Side-chain replacements in a minibinder against a J domain-containing protein from Chitinophagia

Target sequence: MNYFELFGLPIGFQVDTAKLRQAYMELQRTSHPDKFTQSSSEEQENALEKSAIANKAFTLLNNKELILPYLLEVMGYMEADEKYALSPDFLMEMMDLNEAWMDADTDTDKHTVTEQVKTIQNAIYTPVKAILEGNSINITKEAMLQVKEYYYKKKYLDRILADFR

Starting sequence of the 91-residue binder: EDLVEQLAELFEKVEDHPELRATMEQVAARFGERLRKKIAELNPDESEEELVEKYLRRLVNFLKMVLDDFLFSSDDDDEERRRRRRRRDRQ

Predicted complex (target, then binder):
């Protein structure tokens, strides 16, 4: 059972946060320890486990950064320990960015690198914008593979940007 | 320090990952073409040896960062993260 099924929500990159919150509160109400004080030890443990799972699922589905890799995994397009080979062109672009930052001596140089970062962020996002921002739950294999490529490009870019700071 | 030896060690770490190794080889080759172009553009008072060392160090450091991210996402990295977490929890 995935987290979307746990809360009765449609699978997708966009989550209705009001419906998520409502489903979470109802699940926690039915799993509250006060309702199980007279129950068996097994029933008490099951209620606590369900509540803990609900907390984990709520935290993940309430965070757009976490939904993307989770949805890729749930739909079978990404494995937890998967190694993804980024293209030589993209890695060279990342190396150029890193070199430009290391050579930046002035505020103008740093501004130029910052604008280059924005350009790259837009370039990797544009192909998946309609997929990620759309309301459709009918997501094709081709769309999911594009999202997967975006995820790994973004992950690597964010890693480089963390070293800039 | 021996930057060529460090580079060789990085490629050895990905011997079992032919797609990543091939990608790193292409990055290194394109880096080499860039370095040759910069050498051709050197002013007479600039050191070729210093330029080569500077750019080779940048390549080595970049590939280390690529491998660190890659290793962080592998089964080995997951085991190391779990071991580090267990050490911190063991106060």
């Amino acid at each position: 059972m995935n987290y979307f099924e746990l809360f009765g929500l449609p699978i997708g990159f966009q989550v209705d946060t009001a419906k998520l919150r409502q489903a979470y509160m109802e699940l926690q109400r039915t799993s509250h320890p006060d309702k199980f004080t007279q129950s068996s030890s097994e029933e008490q443990e099951n209620a606590l486990e369900k509540s803990a799972i609900a907390n984990k699922a709520f935290t993940l589905l309430n965070n757009k950064e976490l939904i993307l890799p989770y949805l890729l995994e749930v739909m079978g397009y990404m494995e937890a320990d998967e190694k993804y080979a980024l293209s030589p062109d993209f890695l060279m672009e990342m190396m150029d960015l890193n070199e430009a930052w290391m050579d930046a001596d002035t505020d103008t140089d740093k501004h130029t690198v910052t604008e280059q970062v924005k350009t790259i962020q837009n370039a990797i996002y544009t192909p998946v914008k309609a997929i990620l921002e759309g309301n459709s739950i009918n997501i094709t294999k081709e769309a999911m593979l594009q999202v997967k490529e975006y995820y790994y490009k973004k992950k690597y870019l964010d890693r480089i940007l963390a070293d800039f700071r | 320090e021996d930057l060529v030896e460090q580079l060789a060690e990085l490629f050895e770490k990905v011997e079992d990952h032919p797609e990543l190794r091939a990608t790193m080889e292409q990055v290194a080759a394109r880096f080499g073409e860039r370095l040759r172009k910069k050498i051709a553009e050197l002013n007479p008072d600039e050191s070729e040896e210093e330029l080569v060392e500077k750019y080779l160090r940048r390549l080595v450091n970049f590939l280390k960062m690529v491998l660190d991210d890659f290793l962080f996402s592998s089964d080995d990295d997951d085991e190391e993260r779990r071991r580090r977490r267990r050490r911190r929890d063991r106060q």

The site was a mostly helical surface of the target, with a nonpolar center (Leu91, Met92, Met94, Met95) bordered by acidic residues (Asp89, Asp96, Glu99, Asp103). Tyr156, Arg159 and Ile160 of another target helix adjoined it, as did a loop from Lys83 to Leu86. The starting binder covered this surface mainly with its second and third helices. All structures and binding effects described here were predicted by computation, and none was measured. Each step was made on, and compared with, the running best.

Step 1. M65D was predicted to bind far more tightly than the starting design and became the running best. Met65 had rested against target Ile160, whereas Asp65 formed a hydrogen bond with target Tyr156 and a salt bridge with Arg159. A short carboxylate evidently suited these polar partners better than a nonpolar chain. Elsewhere, binder Leu71 and Arg85 reached target Lys83 and Asp163, respectively, while binder Arg34 exchanged its salt bridge to target Glu99 for contact with Met92.

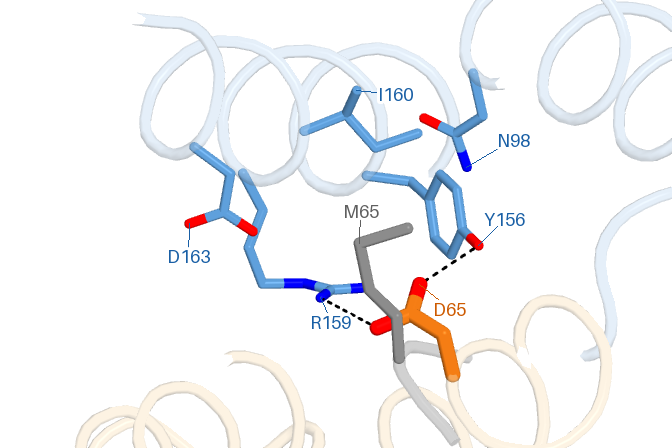
M65D near target Tyr156, Arg159 and Ile160, with the old side chain in gray, the new one in orange and target residues in blue. In every panel, a dashed line is a polar contact in that particular model; the discussion ignores those that don't recur across predictions.

Step 2. Against the target, the F31Y+S73G form was predicted to outperform the running best, and both replacements were kept. Tyr31 preserved the ring contact with target Met95 and added a hydrogen bond to Glu99, which binder Arg34 and Tyr55 now also engaged. Gly73 made the same backbone hydrogen bond to target Lys155 as Ser73. The new hydroxyl was the more visible explanation, although neither replacement was tested alone.

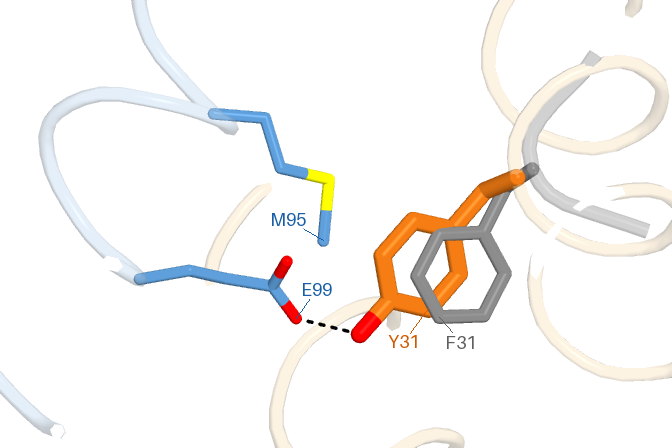
F31Y with target Met95 and Glu99.

Step 3. For the Y31E+F62Y+F70D variant, the computed affinity declined sharply. Glu31 lost the hydrogen bond to target Glu99 and placed a negative charge near Asp96. Tyr62 met target Tyr156 in place of Met94, and Asp70 abandoned the target Lys83–Ala85 stretch that Phe70 had covered. The binder shifted, and charge repulsion and lost ring contacts may both have contributed.

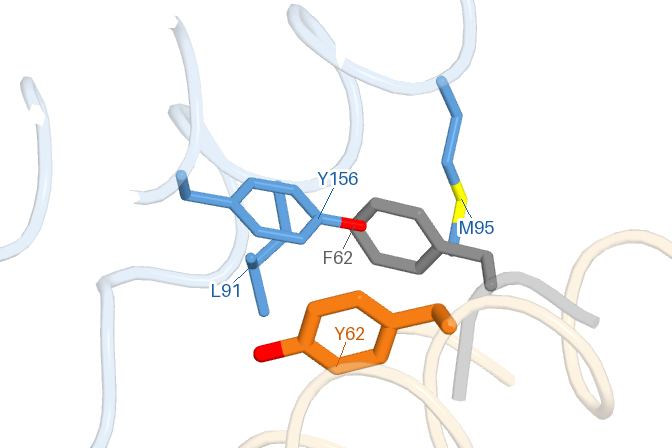
F62Y with target Leu91, Met95 and Tyr156, the old binder superposed on the new pose.

Step 4. D69N was modelled as probably indistinguishable from the running best and was not retained. The amide stayed against target Tyr156 but gave up the salt bridge to Arg159. That charge pair appeared dispensable, perhaps because other acidic binder residues lay nearby.

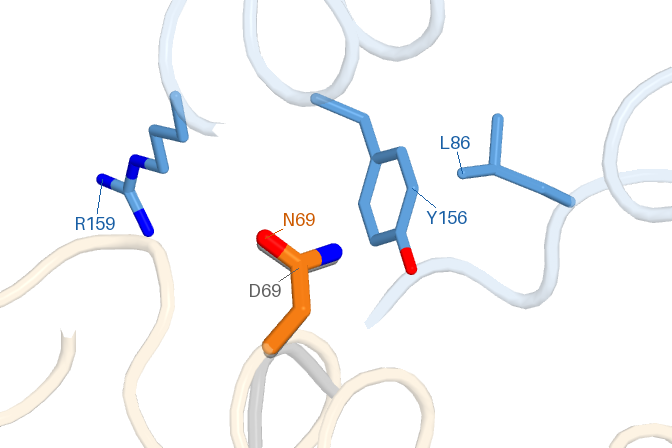
D69N with target Leu86, Tyr156 and Arg159.

Step 5. The L59E form was predicted to perform worse than the running best. Leu59 had lain against target Met95, while Glu59 found no stable partner, and binder Phe62 lost contact with target Leu91. A carboxylate was presumably a poor substitute for a hydrocarbon chain beside the nonpolar center.

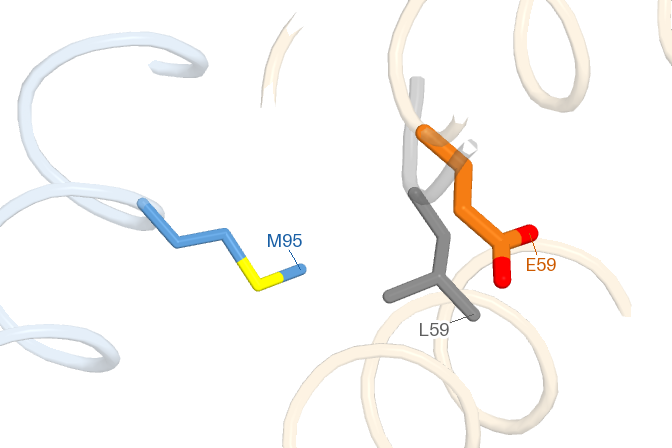
L59E with target Met95.

Step 6. For the E19A+L59S+R85K variant, the predicted affinity declined. Each replacement removed an interaction: binder Glu19 with target Ala85, binder Leu59 with target Met95, and the salt bridge from binder Arg85 to target Asp163. The result agreed with a need for nonpolar bulk at position 59, but the loss could not be apportioned.

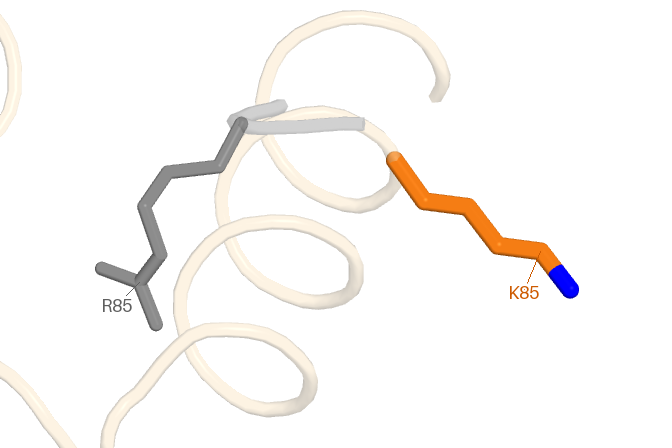
R85K, with the old binder superposed on the new pose and no target residue close enough to draw.

Step 7. E19F+L59R was predicted to be far looser than the running best. The variant could not be placed reliably on the target, so its contacts were unknown. Arginine again put a polar group where leucine had met target Met95, although the ring replacing Glu19 near target Ala85 may also have interfered.

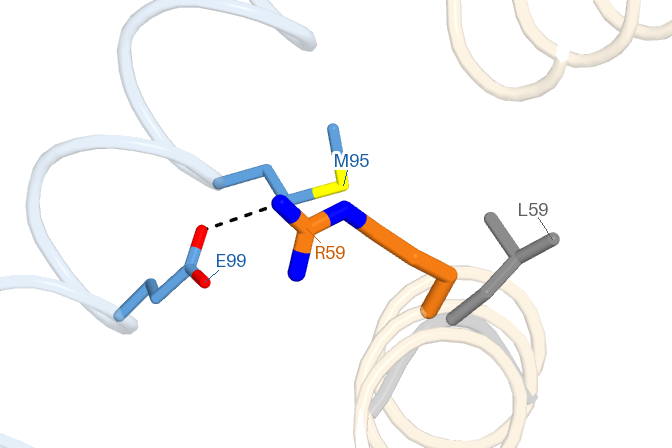
L59R with target Met95 and Glu99.

Step 8. Against the target, the modelled S74G form performed on a par with the running best and was set aside. Ser74, in a binder loop, had only grazed target Ala80 and Lys155, and glycine still brushed Lys155. The hydroxyl apparently contributed little.

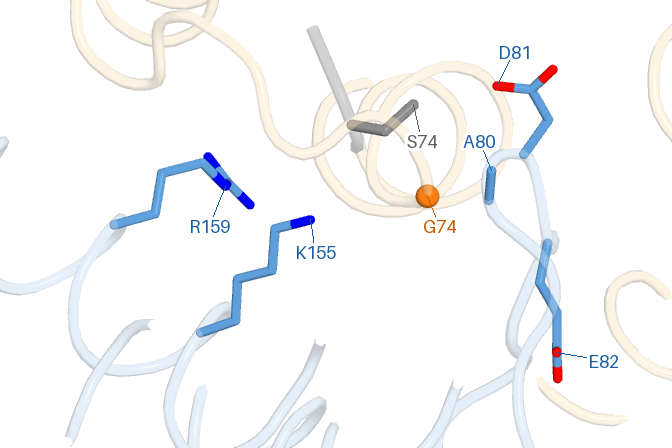
S74G with target Ala80, Asp81, Glu82, Lys155 and Arg159.

Step 9. For the V27Y+D65N+S74Y variant, the computed affinity fell steeply, and no dependable binding arrangement emerged. Tyrosine may have been too large for the space Val27 occupied against target Leu91 and Met92. Asn65 also removed the charge introduced in step 1, and Tyr74 added bulk at the rim, leaving the cause unresolved.

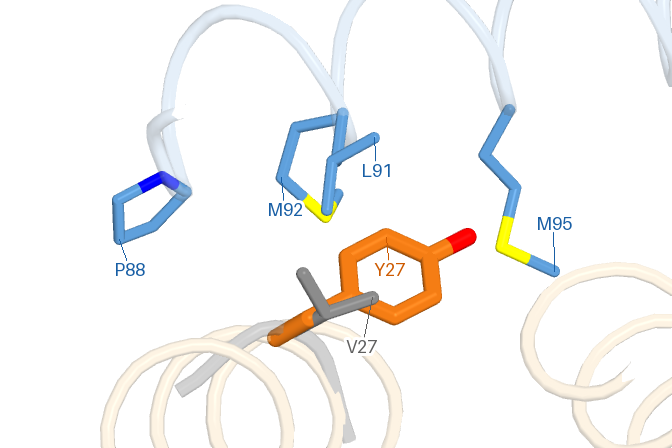
V27Y superposed on the earlier design's pose, with target Pro88, Leu91, Met92 and Met95.

Step 10. D75K was probably indistinguishable from the running best in predicted binding and was not kept. Neither side chain made lasting contact with the target, which likely explained why this loop position tolerated a charge reversal.

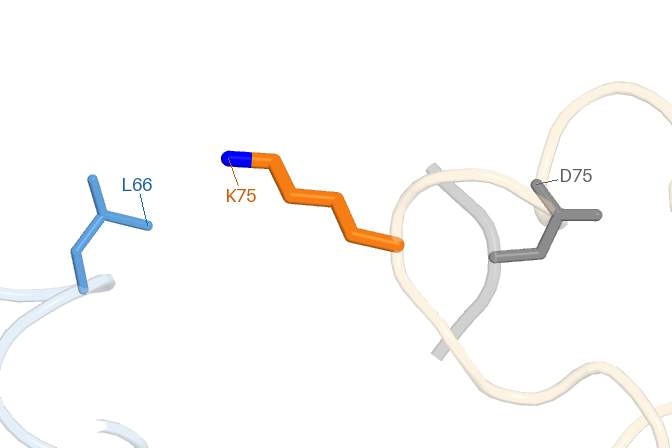
D75K with target Leu66, the old binder superposed on the new pose.

Step 11. The T23A+D69N+D75K form was predicted to perform better than the running best and replaced it. Ala23 touched target Pro88, as threonine had, and Lys75 remained unengaged. Asn69 lay against target Tyr156 and Arg159, while binder Asp68 took up a salt bridge with Arg159. Because D69N and D75K had each been neutral alone, the gain pointed to T23A or to the combination; the contacts did not clearly explain it.

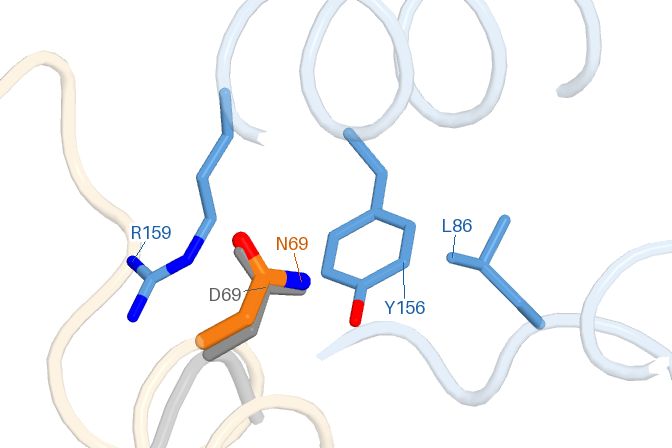
D69N with target Leu86, Tyr156 and Arg159.

Step 12. For the V27Q+D65E variant, the predicted affinity dropped greatly, and the binder's placement was uncertain. Gln27 introduced a polar amide where valine had met target Leu91 and Met92. Glu65 preserved the charge but lengthened the side chain, possibly disturbing the geometry with target Tyr156 and Arg159. As in step 9, positions 27 and 65 changed together and could not be judged separately.

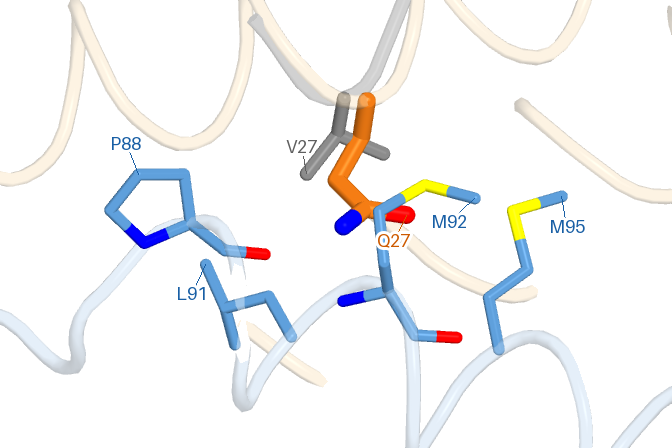
V27Q superposed on the earlier design's pose, with target Pro88, Leu91, Met92 and Met95.

Step 13. L20E+R81Y was modelled as probably looser than the running best. Glu20 made fuller contact with target Ala85 than leucine had, and Tyr81 no longer reached target Arg159, removing a close approach of positive charges. However, the binder moved, Phe70 and Leu71 left target Lys83, and Gly73 lost its hydrogen bond to target Lys155. These losses may have outweighed any relief of repulsion.

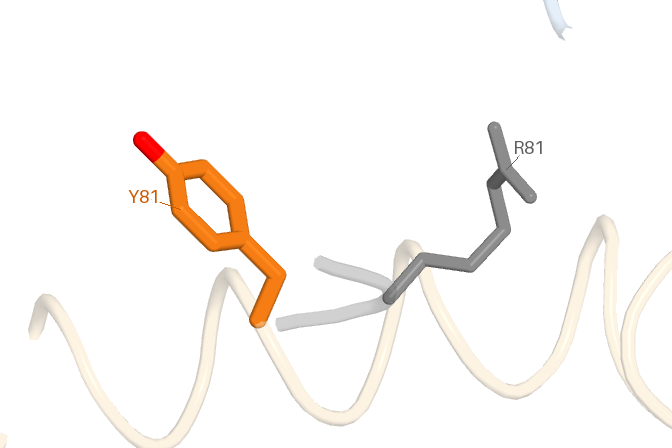
R81Y, with the old binder superposed on the new pose and no target residue close enough to draw.

Step 14. Against the target, the F62W+D78Q form was expected to perform worse than the running best. Trp62 extended to target Asn98 and Ile160 but lost Leu91, and the salt bridge from binder Asp68 to target Arg159 disappeared. Position 78 stayed out of contact. The larger ring perhaps fitted less well despite its wider reach, although an indirect effect of D78Q was not excluded.

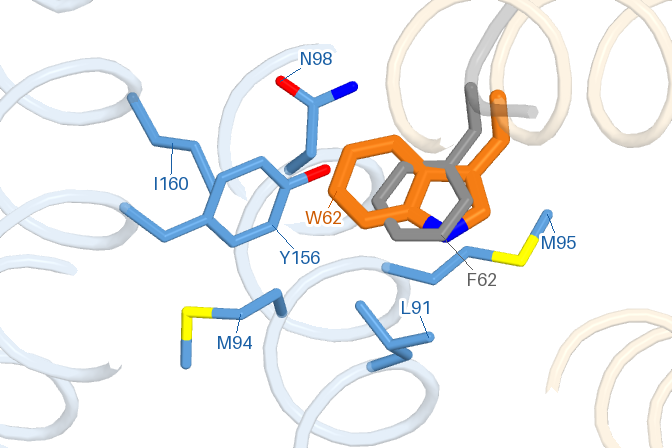
F62W with target Leu91, Met94, Met95, Asn98, Tyr156 and Ile160.

Step 15. For the R30M+K54R+F70I variant, the modelled affinity declined markedly. Met30 still touched target Met92 but could not reproduce the salt bridge to Asp89. Ile70 retained target Lys83 while losing Tyr84 and Ala85, and Arg54 lost a marginal contact with target Asp103. Binder Asp68 also released target Arg159. The missing charge pairs and reduced loop coverage were plausible causes.

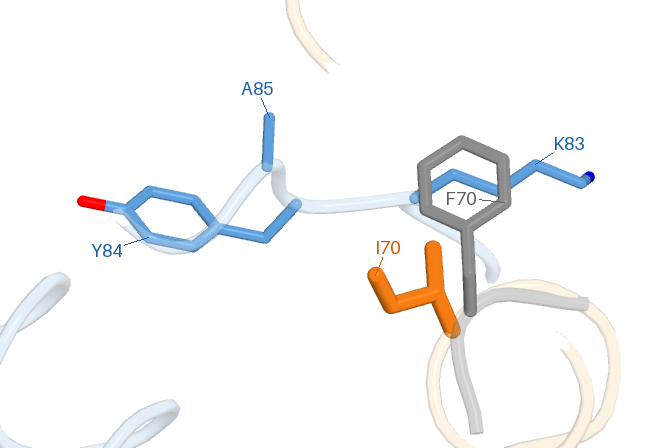
F70I with target Lys83, Tyr84 and Ala85.

Step 16. R34N+K54M was predicted to be much looser than the running best. Arg34 had formed salt bridges with target Asp96 and Glu99, whereas the short, neutral Asn34 scarcely reached Glu99. Met54 lost the faint contact with target Asp103. The binder shifted, its Arg30 moved from target Asp89 to Asp96, and its Asp65 and Asp68 lost bonds to target Tyr156 and Arg159, respectively. Removing positive charge opposite the acidic border was the likely cause.

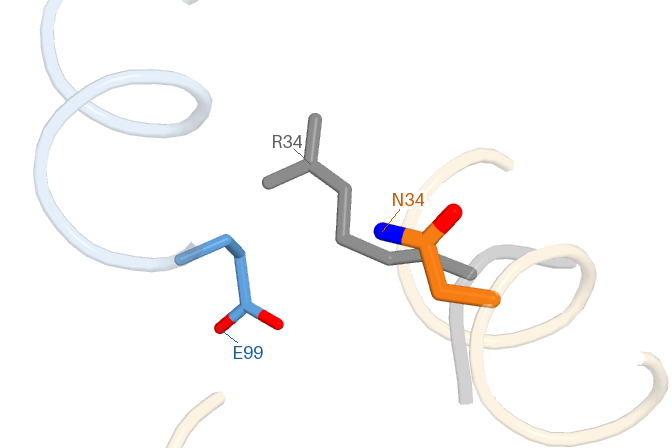
R34N with target Glu99, the old binder superposed on the new pose.

Step 17. The L20K+F70W+D76N form performed far worse than the running best in the prediction. Trp70 donated a hydrogen bond to the backbone of target Tyr84 but no longer covered Lys83. Lys20 settled against target Ala85, and position 76 remained free. The binder was displaced, and its Asp68 and Asn69 lost target Arg159. Added bulk beside the target loop may have cost more than the new bond supplied.

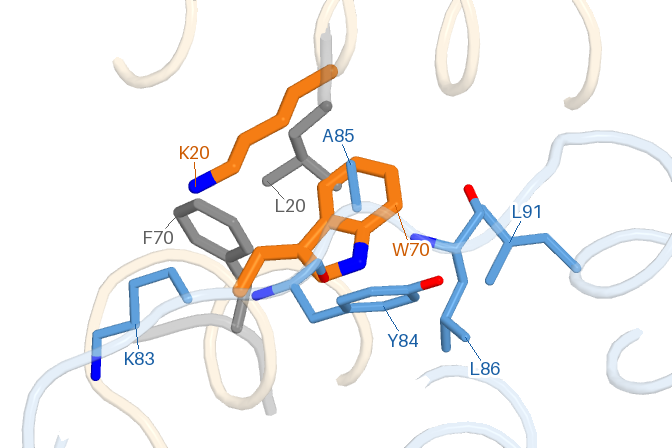
F70W and L20K with target Lys83, Tyr84, Ala85, Leu86 and Leu91.

Step 18. For the Y31F+R34Q variant, the computed affinity declined substantially. Phe31 kept target Met95 but lost the hydrogen bond to Glu99, and Gln34 only skimmed target Met92 and Asp96, without salt bridges. As the binder shifted, its Arg58 also released target Glu99. Together with step 16, this suggested that the acidic border favored a long, positively charged residue at position 34.

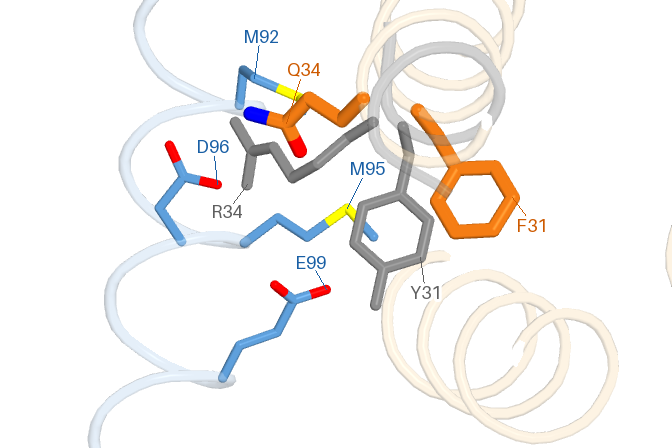
Y31F and R34Q with target Met92, Met95, Asp96 and Glu99.

The best design overall was that of step 11, carrying T23A+F31Y+M65D+D69N+S73G+D75K. It had a confidently modelled interface and was predicted to bind far better than the starting design.

Final sequence: EDLVEQLAELFEKVEDHPELRAAMEQVAARYGERLRKKIAELNPDESEEELVEKYLRRLVNFLKDVLDNFLFGSKDDDEERRRRRRRRDRQ

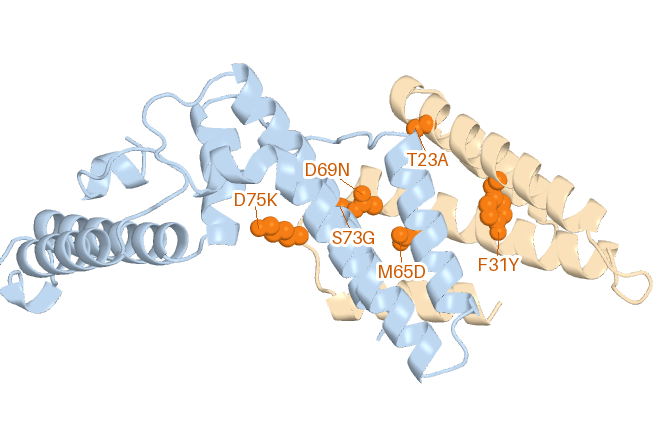
The final complex, with the target in pale blue, the binder in pale orange and side chains differing from the start as orange spheres.

Overall, the predictions favored nonpolar side chains over the target's center and complementary charges around it. Binder Val27, Leu59 and Phe62 covered target Leu91, Met92, Met94 and Met95, while Phe70 covered the Lys83–Ala85 loop. Binder Tyr31 linked the nonpolar and acidic regions through Met95 and Glu99 of the target, and binder Arg30, Arg34 and Arg58 paired with the border from Asp89 to Asp103. The clearest single gain came from a short acid at binder position 65, facing target Tyr156 and Arg159. Binder positions 69, 74 and 75 tolerated the single replacements tried, and alanine sufficed at 23.

The predictions disfavored polar or charged residues at binder positions 27 and 59, an acid at 31 near target Asp96, and loss of arginine at 30 or 34. Variants with larger rings at 27, 62 or 70, non-aromatic residues at 70, or asparagine or glutamate at 65 also fared worse. Apart from L59E, these cautions came from combined replacements and remained inferences about the individual positions.